Engineer: Which surface of the target does the binder cover?

Analyst: It lies across several strands and the neighbouring loops of a DUF1684 domain-containing protein from an Acidobacteriota bacterium. Every structure and effect on binding here comes from a model's prediction, with nothing measured.

Engineer: The target sequence is: MDLFLAEGTDSPVPLDRRSWMLPVRYYEPDLAYRVPAYLSVADDQPVFEVPTSTGERRPMQRVGTLEFTLHGESHSLAALVDLTARDELRLFIPFRDETSGEETYAAGRYLDLDRTPTGIYNLDFNRAYHPTCYYDESFDCPFPPPENRLPTPIRAGEKLPPVEEQRFPVGGLPAAAADPDADGG

The starting minibinder, 69 residues long, is: SEEEEELWARWLFPMLFRLVAQGLSERVAEILEEYEREDAEAEEAGEPVLFGSEESQRQARRLREAIAR

Predicted complex (target, then binder):
Amino acid sequence: MDLFLAEGTDSPVPLDRRSWMLPVRYYEPDLAYRVPAYLSVADDQPVFEVPTSTGERRPMQRVGTLEFTLHGESHSLAALVDLTARDELRLFIPFRDETSGEETYAAGRYLDLDRTPTGIYNLDFNRAYHPTCYYDESFDCPFPPPENRLPTPIRAGEKLPPVEEQRFPVGGLPAAAADPDADGG
Amino acid sequence: SEEEEELWARWLFPMLFRLVAQGLSERVAEILEEYEREDAEAEEAGEPVLFGSEESQRQARRLREAIAR
């Protein structure tokens, strides 16, 4: 993230905004948030358009469902492939949880997973990160689908700076997210 | 580390047993074969194996017995 913000005169993030957003804040790393997940590959892998932070739509393919247990409770997340990405087989896991809009960015966080031969994944929420549009509203970032809202706080990975350190309110929803069409499936 | 891998493995086995109970025994058998292959490669390279502990080996045997039923 620092490389993105350290660019010269053409950086997409204003200098005063960059100074207080750095360093990137994280929860204390916690091995309880590093769990195995099973990818249940769907027979029907539909392509759908995911609404984005700029009011655009981005084609994603729903590959299946990651199934996992966290703190003794069963959960699942839809695993996607971003069809606008280069020829990568990486799984894209956008999600929201009970920290979204409070301790973390309201539009959610991302995880990326490399395919495995077993279909078992190292789902490590300590690696969860804020979409680029958190730092620069001009970037076009997909919103997590409604099914990818976890009903528990995920206190691992990237988080917001303390409120007292913020020069501007951050972590609120982009204007496109308030549009009913932005939530469309 | 071995401690991190052993903790991860303790979460893995309950999940694999659940998959067998859901009728996915053939898939779980394939997963075990792949892990055994990865362990053989790790052992040859002098690296830690996933099923290196007595407990992990015991759980793997129990899982194979469940698959055979």

How do they meet?

Analyst: The binder's first helix runs over the target's Leu31, Arg34, Val35, Pro36 and Tyr38. Its second helix rests on the target's Pro117 and Thr118, and both reach Ile120. Each trial mutates the binder and is compared with the parent, the best design so far.

Engineer: The first trial puts alanine in place of Leu12, methionine in place of Leu19 and arginine in place of Glu38. What happens?

Analyst: It is expected to reduce affinity sharply, and no reliable pose emerges. In the first helix, Leu12 covers the target's Pro36 and Leu19 its Tyr38, while the second helix's Glu38 only grazes its Pro117. Alanine may leave a hydrophobic gap, though the mutations cannot be separated.

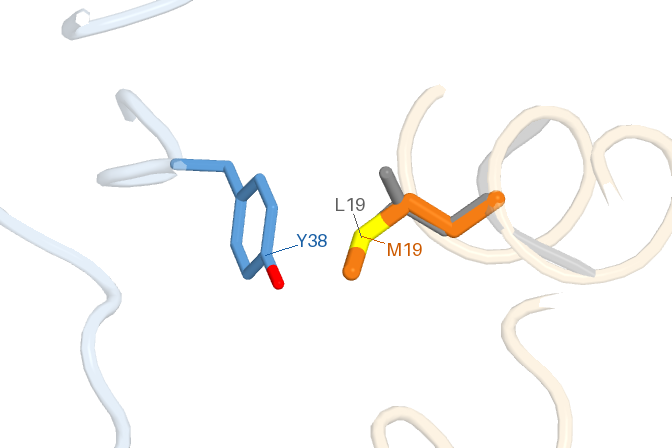
Methionine in place of Leu19, overlaid on the parent's pose near the target's Tyr38, with the old side chain gray, the new orange and target residues blue. Throughout, dashed lines are the polar contacts of just the one model drawn; the text counts only contacts that most of the models share.

Engineer: What about lysine in place of Glu5, histidine in place of Leu7 and leucine in place of Arg27?

Analyst: That is expected to hurt. Position 5 loses its salt bridge to the target's Arg34, although the binder's Glu4 gains one. His7 still touches the target's Leu31 and adds backbone hydrogen bonds there and at Arg34. Leu27 trades a hydrogen bond to the target's Thr118 backbone for packing on its Tyr38. The gains apparently fall short of the losses.

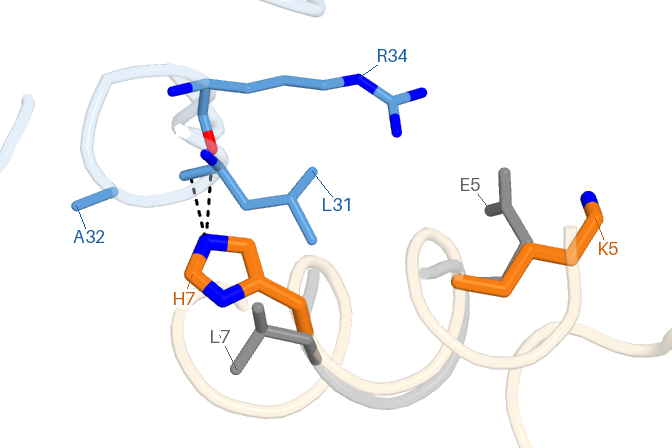
Histidine in place of Leu7 and lysine in place of Glu5, by the target's Leu31, Ala32 and Arg34.

Engineer: And tyrosine in place of Leu12, phenylalanine in place of Met15 and glycine in place of Ile31?

Analyst: These are expected to hurt badly, leaving the binder's placement uncertain. The original residues together cover the target's Pro36, Ala37, Tyr38, Thr118 and Ile120. Rigid rings may crowd this patch, while glycine removes a side chain and tends to loosen helices.

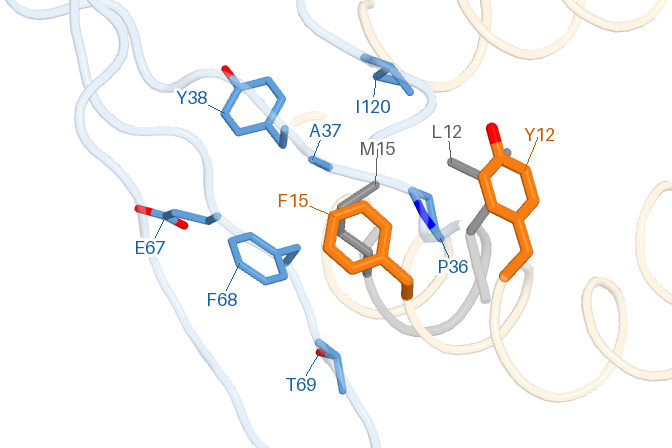
Phenylalanine in place of Met15 and tyrosine in place of Leu12, near the target's Pro36, Tyr38 and Ile120.

Engineer: How do phenylalanine in place of Trp8 and arginine in place of Gln22 fare?

Analyst: The pair is expected to enhance affinity and becomes the parent. The smaller ring keeps the target's Val35 and Pro36, leaves its Arg34 and Ile120, and reaches Asn122. Gln22 has no lasting contact, whereas the longer, positive arginine forms a salt bridge with the target's Glu67. Either change could account for the gain.

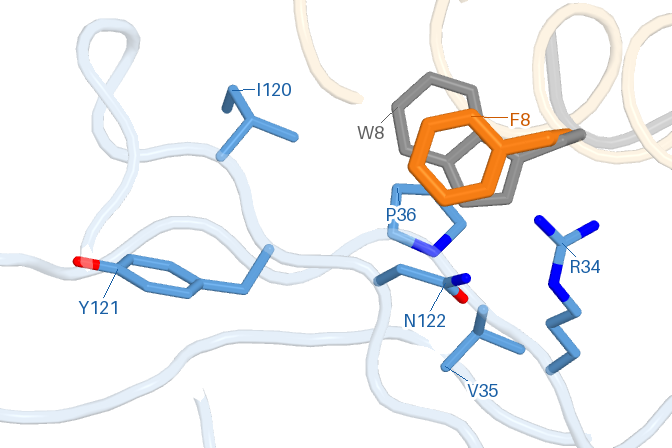
Phenylalanine in place of Trp8, among the target's Arg34, Val35, Pro36, Ile120 and Asn122.

Engineer: Next come asparagine in place of Glu5, alanine in place of Leu7 and valine in place of Trp11.

Analyst: They are expected to help, and all are carried forward. Glu5 by now only brushes the target's Arg34, so asparagine gives up little. Ala7 still meets the target's Leu31, and Val11 keeps its Pro36 while releasing Ala32 and Val35. The binder's Tyr35 also leaves the target's Thr118. Smaller side chains may let the helix settle better, but the contacts alone do not explain the improvement.

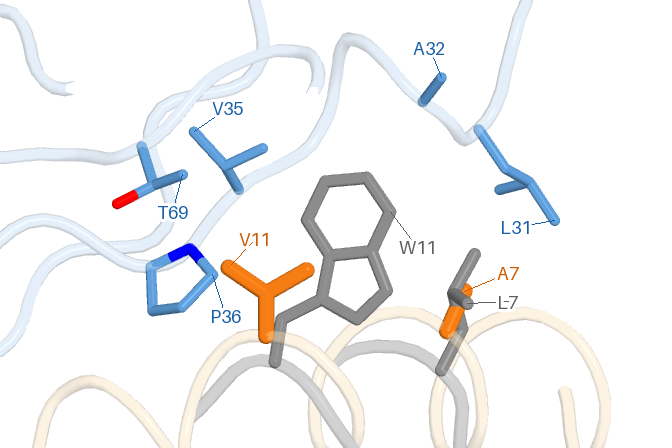
Valine in place of Trp11 and alanine in place of Leu7, by the target's Leu31, Ala32, Val35 and Pro36.

Engineer: What follows from valine in place of Leu19 and methionine in place of Leu24?

Analyst: Affinity is expected to fall steeply, with no dependable pose. Leu19 rests on the target's Tyr38, which Leu24, in the loop between the helices, skims. Valine is shorter and less suited to a helix, so it may miss that ring.

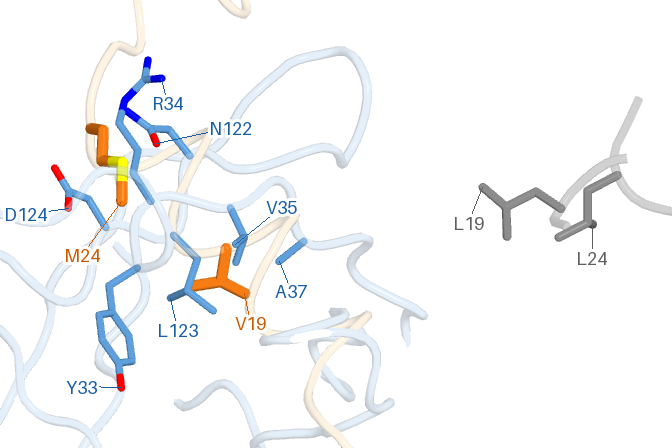
Methionine in place of Leu24 and valine in place of Leu19, overlaid on the parent's pose, with the target's Arg34, Val35 and Asn122.

Engineer: And alanine in place of Glu44, alone?

Analyst: It is expected to enhance affinity, and this design becomes the parent. Neither side chain at this second-helix position holds a contact with the target, so the interface offers no explanation. Alanine favors helices and might steady the binder.

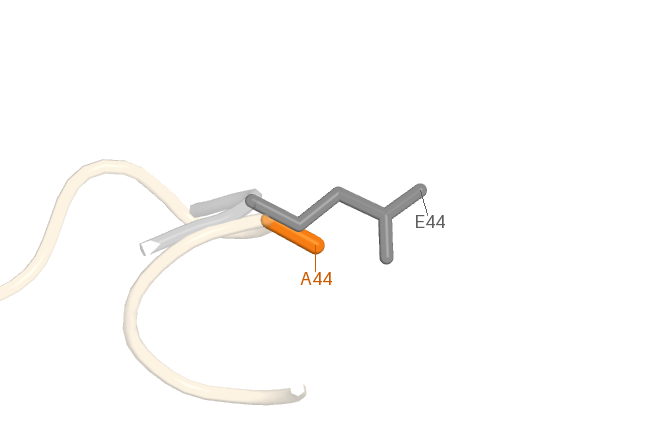
Alanine in place of Glu44, with no target residue near enough to draw.

Engineer: What about lysine in place of Glu4, glutamate in place of Arg22 and aspartate in place of Glu34?

Analyst: The combination is expected to hurt severely, and the model cannot place it confidently. Glu4 lies on the target's Leu31, with its backbone hydrogen-bonded to Arg34, and Glu34 lies on the target's Pro117 and Thr118. The charge reversals probably set like against like: Lys4 by the target's Arg34, and Glu22 by its Glu67.

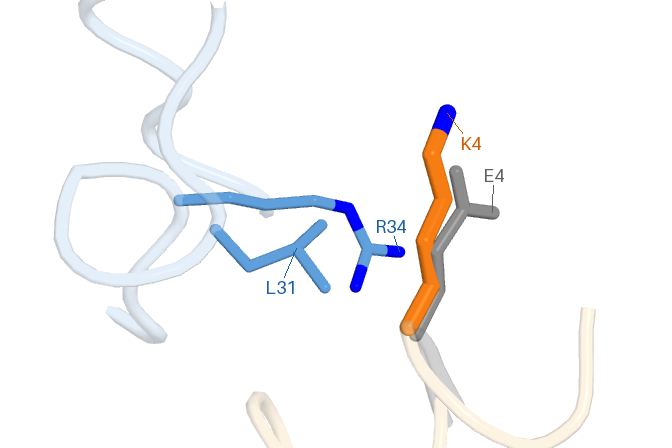
Lysine in place of Glu4, beside the target's Leu31 and Arg34.

Engineer: Take aspartate in place of Glu4, serine in place of Leu12 and lysine in place of Arg27.

Analyst: These are expected to reduce affinity greatly, with no settled pose. Aspartate and lysine keep their charges but have less reach, perhaps too little for the target's Leu31 and Thr118 respectively. Small, polar serine seems a poor cover for its Pro36.

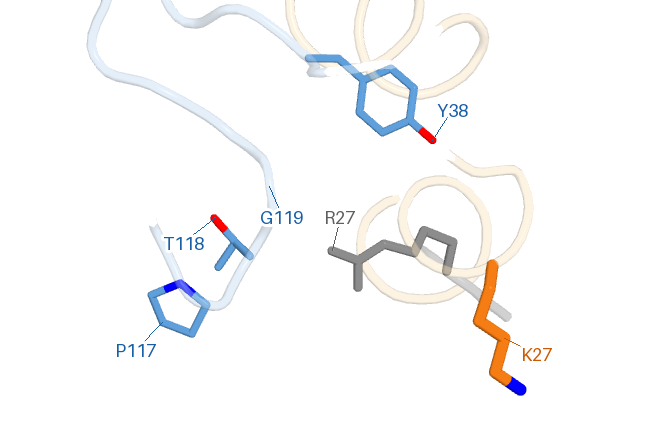
Lysine in place of Arg27, overlaid on the parent's pose near the target's Tyr38 and Thr118.

Engineer: How about leucine in place of Glu4 and phenylalanine in place of Ile31?

Analyst: That is expected to hurt considerably. Leu4 keeps the target's Leu31 but loses the hydrogen bond to its Arg34. Phe31 still meets the target's Thr118 and Ile120, yet the binder's Glu34 comes off that loop and Met15 leaves the target's Tyr38. Phe8 gains the target's Arg34 and Leu24 its Tyr38, apparently without compensating. The bulkier ring may disturb how the helices sit.

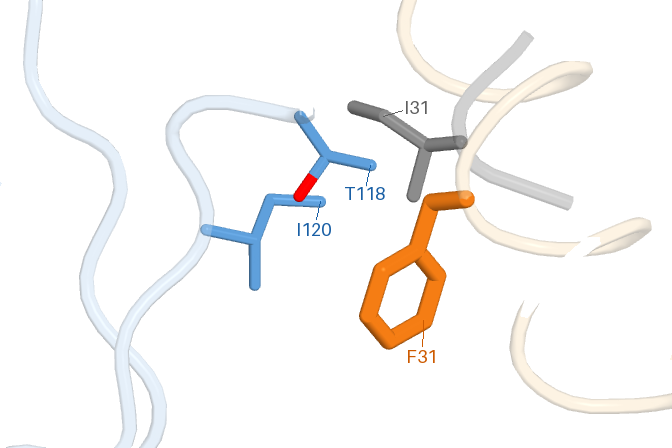
Phenylalanine in place of Ile31, against the target's Thr118 and Ile120.

Engineer: Now tyrosine in place of Arg18, with methionine in place of both Leu19 and Leu24?

Analyst: They are expected to reduce affinity. Both methionines lie against the target's Tyr38, but Tyr18 loses arginine's hydrogen bond to its Thr69, a plausible cause. Since a pose survives, these methionines seem less likely to explain the earlier uncertain ones by themselves.

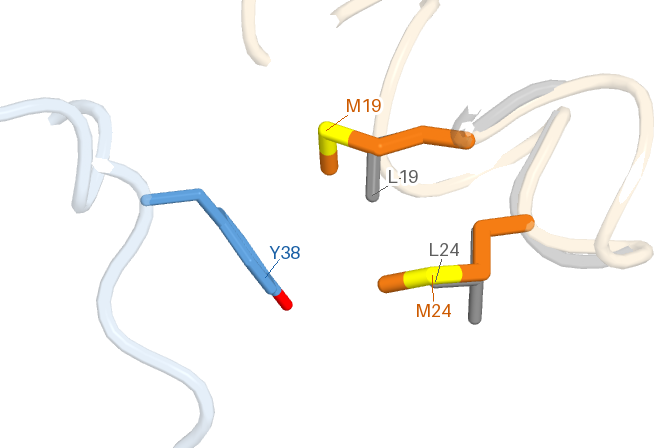
Methionine in place of Leu19 and of Leu24, next to the target's Tyr38.

Engineer: What do tyrosine in place of Glu3 and histidine in place of Tyr35 do?

Analyst: They are expected to hurt. Tyr3 touches the target's Leu31 just as glutamate does. Tyr35 leans on the target's Ile120, whereas the smaller, more polar histidine hardly reaches it or Thr118. The binder's Leu12 picks up that isoleucine, seemingly without making up the difference.

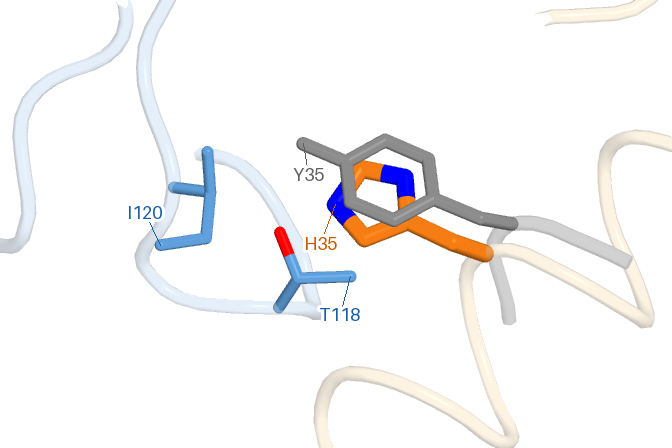
Histidine in place of Tyr35, near the target's Thr118 and Ile120.

Engineer: And aspartate in place of Glu4 with histidine in place of Arg27?

Analyst: Affinity is expected to drop markedly, and no convincing pose remains. Histidine may be too short for arginine's hydrogen bond to the target's Thr118 backbone. Aspartate, near its Leu31 and Arg34, again comes with another mutation, so its share is unknown.

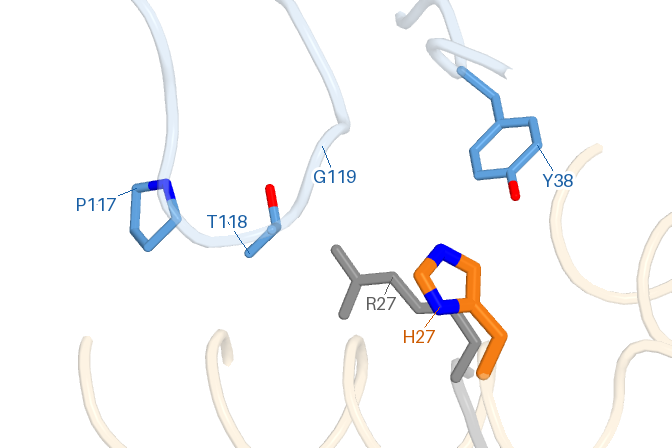
Histidine in place of Arg27, by the target's Tyr38, Pro117, Thr118 and Gly119.

Engineer: What about valine in place of Phe8 and leucine in place of Tyr35?

Analyst: Together they are expected to hurt a great deal. Val8 retains the target's Pro36 but loses Val35 and Asn122, and Leu35 touches its Thr118 instead of Ile120. Even with a new salt bridge from Glu4 to the target's Arg34, removing both rings probably leaves too much surface uncovered.

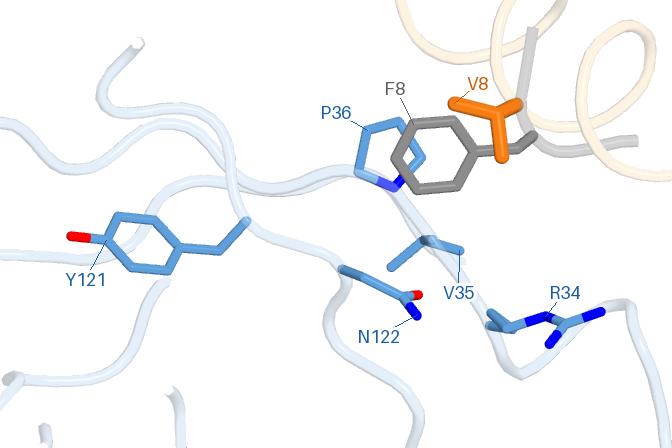
Valine in place of Phe8, near the target's Val35, Pro36 and Asn122.

Engineer: Consider valine in place of Glu4 and isoleucine in place of Leu19.

Analyst: This is expected to reduce affinity heavily, and the pose becomes unreliable. Both newcomers branch next to the backbone, which may unsettle the first helix where it meets the target's Leu31, Arg34 and Tyr38.

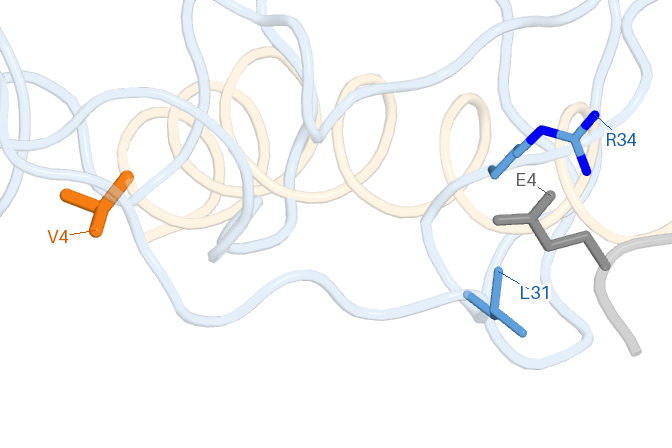
Valine in place of Glu4, overlaid on the parent's pose by the target's Leu31 and Arg34.

Engineer: How do tryptophan in place of Met15 and phenylalanine in place of Tyr35 fare?

Analyst: They are expected to hurt badly, with no trustworthy placement. Flexible Met15 fits among the target's Pro36, Tyr38 and Ile120, where tryptophan may be too bulky. Position 35, beside that isoleucine, loses only a hydroxyl, so crowding at 15 seems the likelier cause.

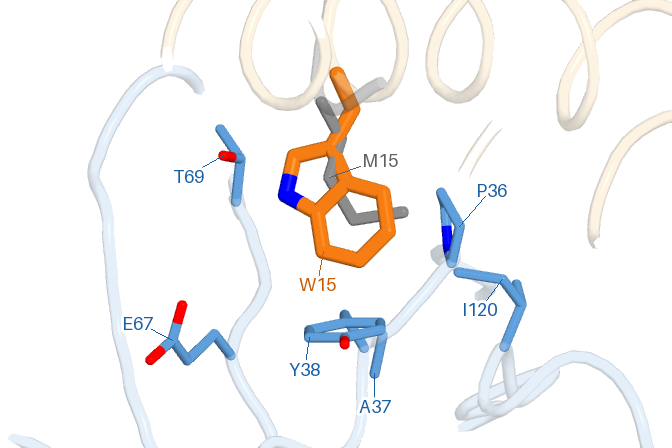
Tryptophan in place of Met15, among the target's Pro36, Tyr38 and Ile120.

Engineer: And valine in place of both Arg18 and Leu24?

Analyst: That is expected to reduce affinity substantially, and the binder shifts on the target. The hydrogen bond to the target's Thr69 disappears, as does the light touch on its Tyr38. Neither valine holds a contact, presumably for lack of reach.

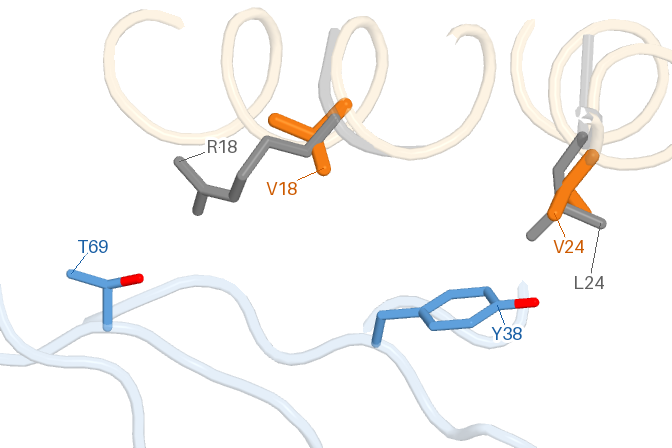
Valine in place of Arg18 and of Leu24, with the target's Tyr38 and Thr69.

Engineer: What of arginine in place of both Glu3 and Leu16, with asparagine in place of Leu19?

Analyst: The set is expected to hurt severely, and no clear pose is found. Glu3 sits on the target's Leu31, Leu16 grazes its Ile120 and Leu19 covers its Tyr38. Charged or polar groups probably suit the latter, hydrophobic spots poorly.

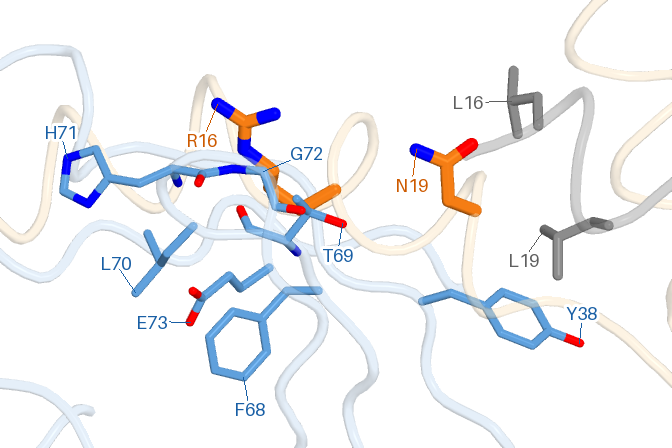
Arginine in place of Leu16 and asparagine in place of Leu19, overlaid on the parent's pose, with the target's Tyr38, Phe68 and Thr69.

Engineer: Which design comes out best?

Analyst: The one carrying Asn5, Ala7, Phe8, Val11, Arg22 and Ala44. It is expected to enhance affinity greatly over the start, and its interface is predicted with confidence.

Its sequence is: SEEENEAFARVLFPMLFRLVARGLSERVAEILEEYEREDAEAEAAGEPVLFGSEESQRQARRLREAIAR

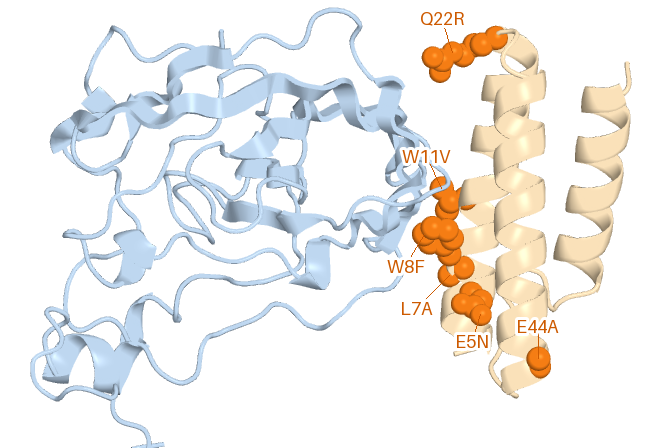
The final complex, with the target pale blue, the binder pale orange and side chains that differ from the start as orange spheres.

Engineer: So what does this target want from a binder?

Analyst: The predictions favor a closely fitted hydrophobic centre. The binder's Phe8, Val11, Leu12 and Met15 surround the target's Pro36, Leu19 covers its Tyr38, and Ile31 and Tyr35 meet its Ile120. Small side chains suffice at binder positions 7 and 11, and alanine is preferred to glutamate at 44, away from the interface.

Around that centre they favor long polar side chains: Glu4 by the target's Leu31 and Arg34, Glu34 on its Pro117 and Thr118, and arginines at 18, 22 and 27 for its Thr69, Glu67 and Thr118 backbone.

They disfavor rings at binder positions 12, 15 and 31, very small residues at 8, 12 and 31, substitutes for Leu19 or Tyr35, and shortening or reversing those outer charged residues. Most of these mutations come in groups, so the overall pattern is firmer than the verdict on any one position.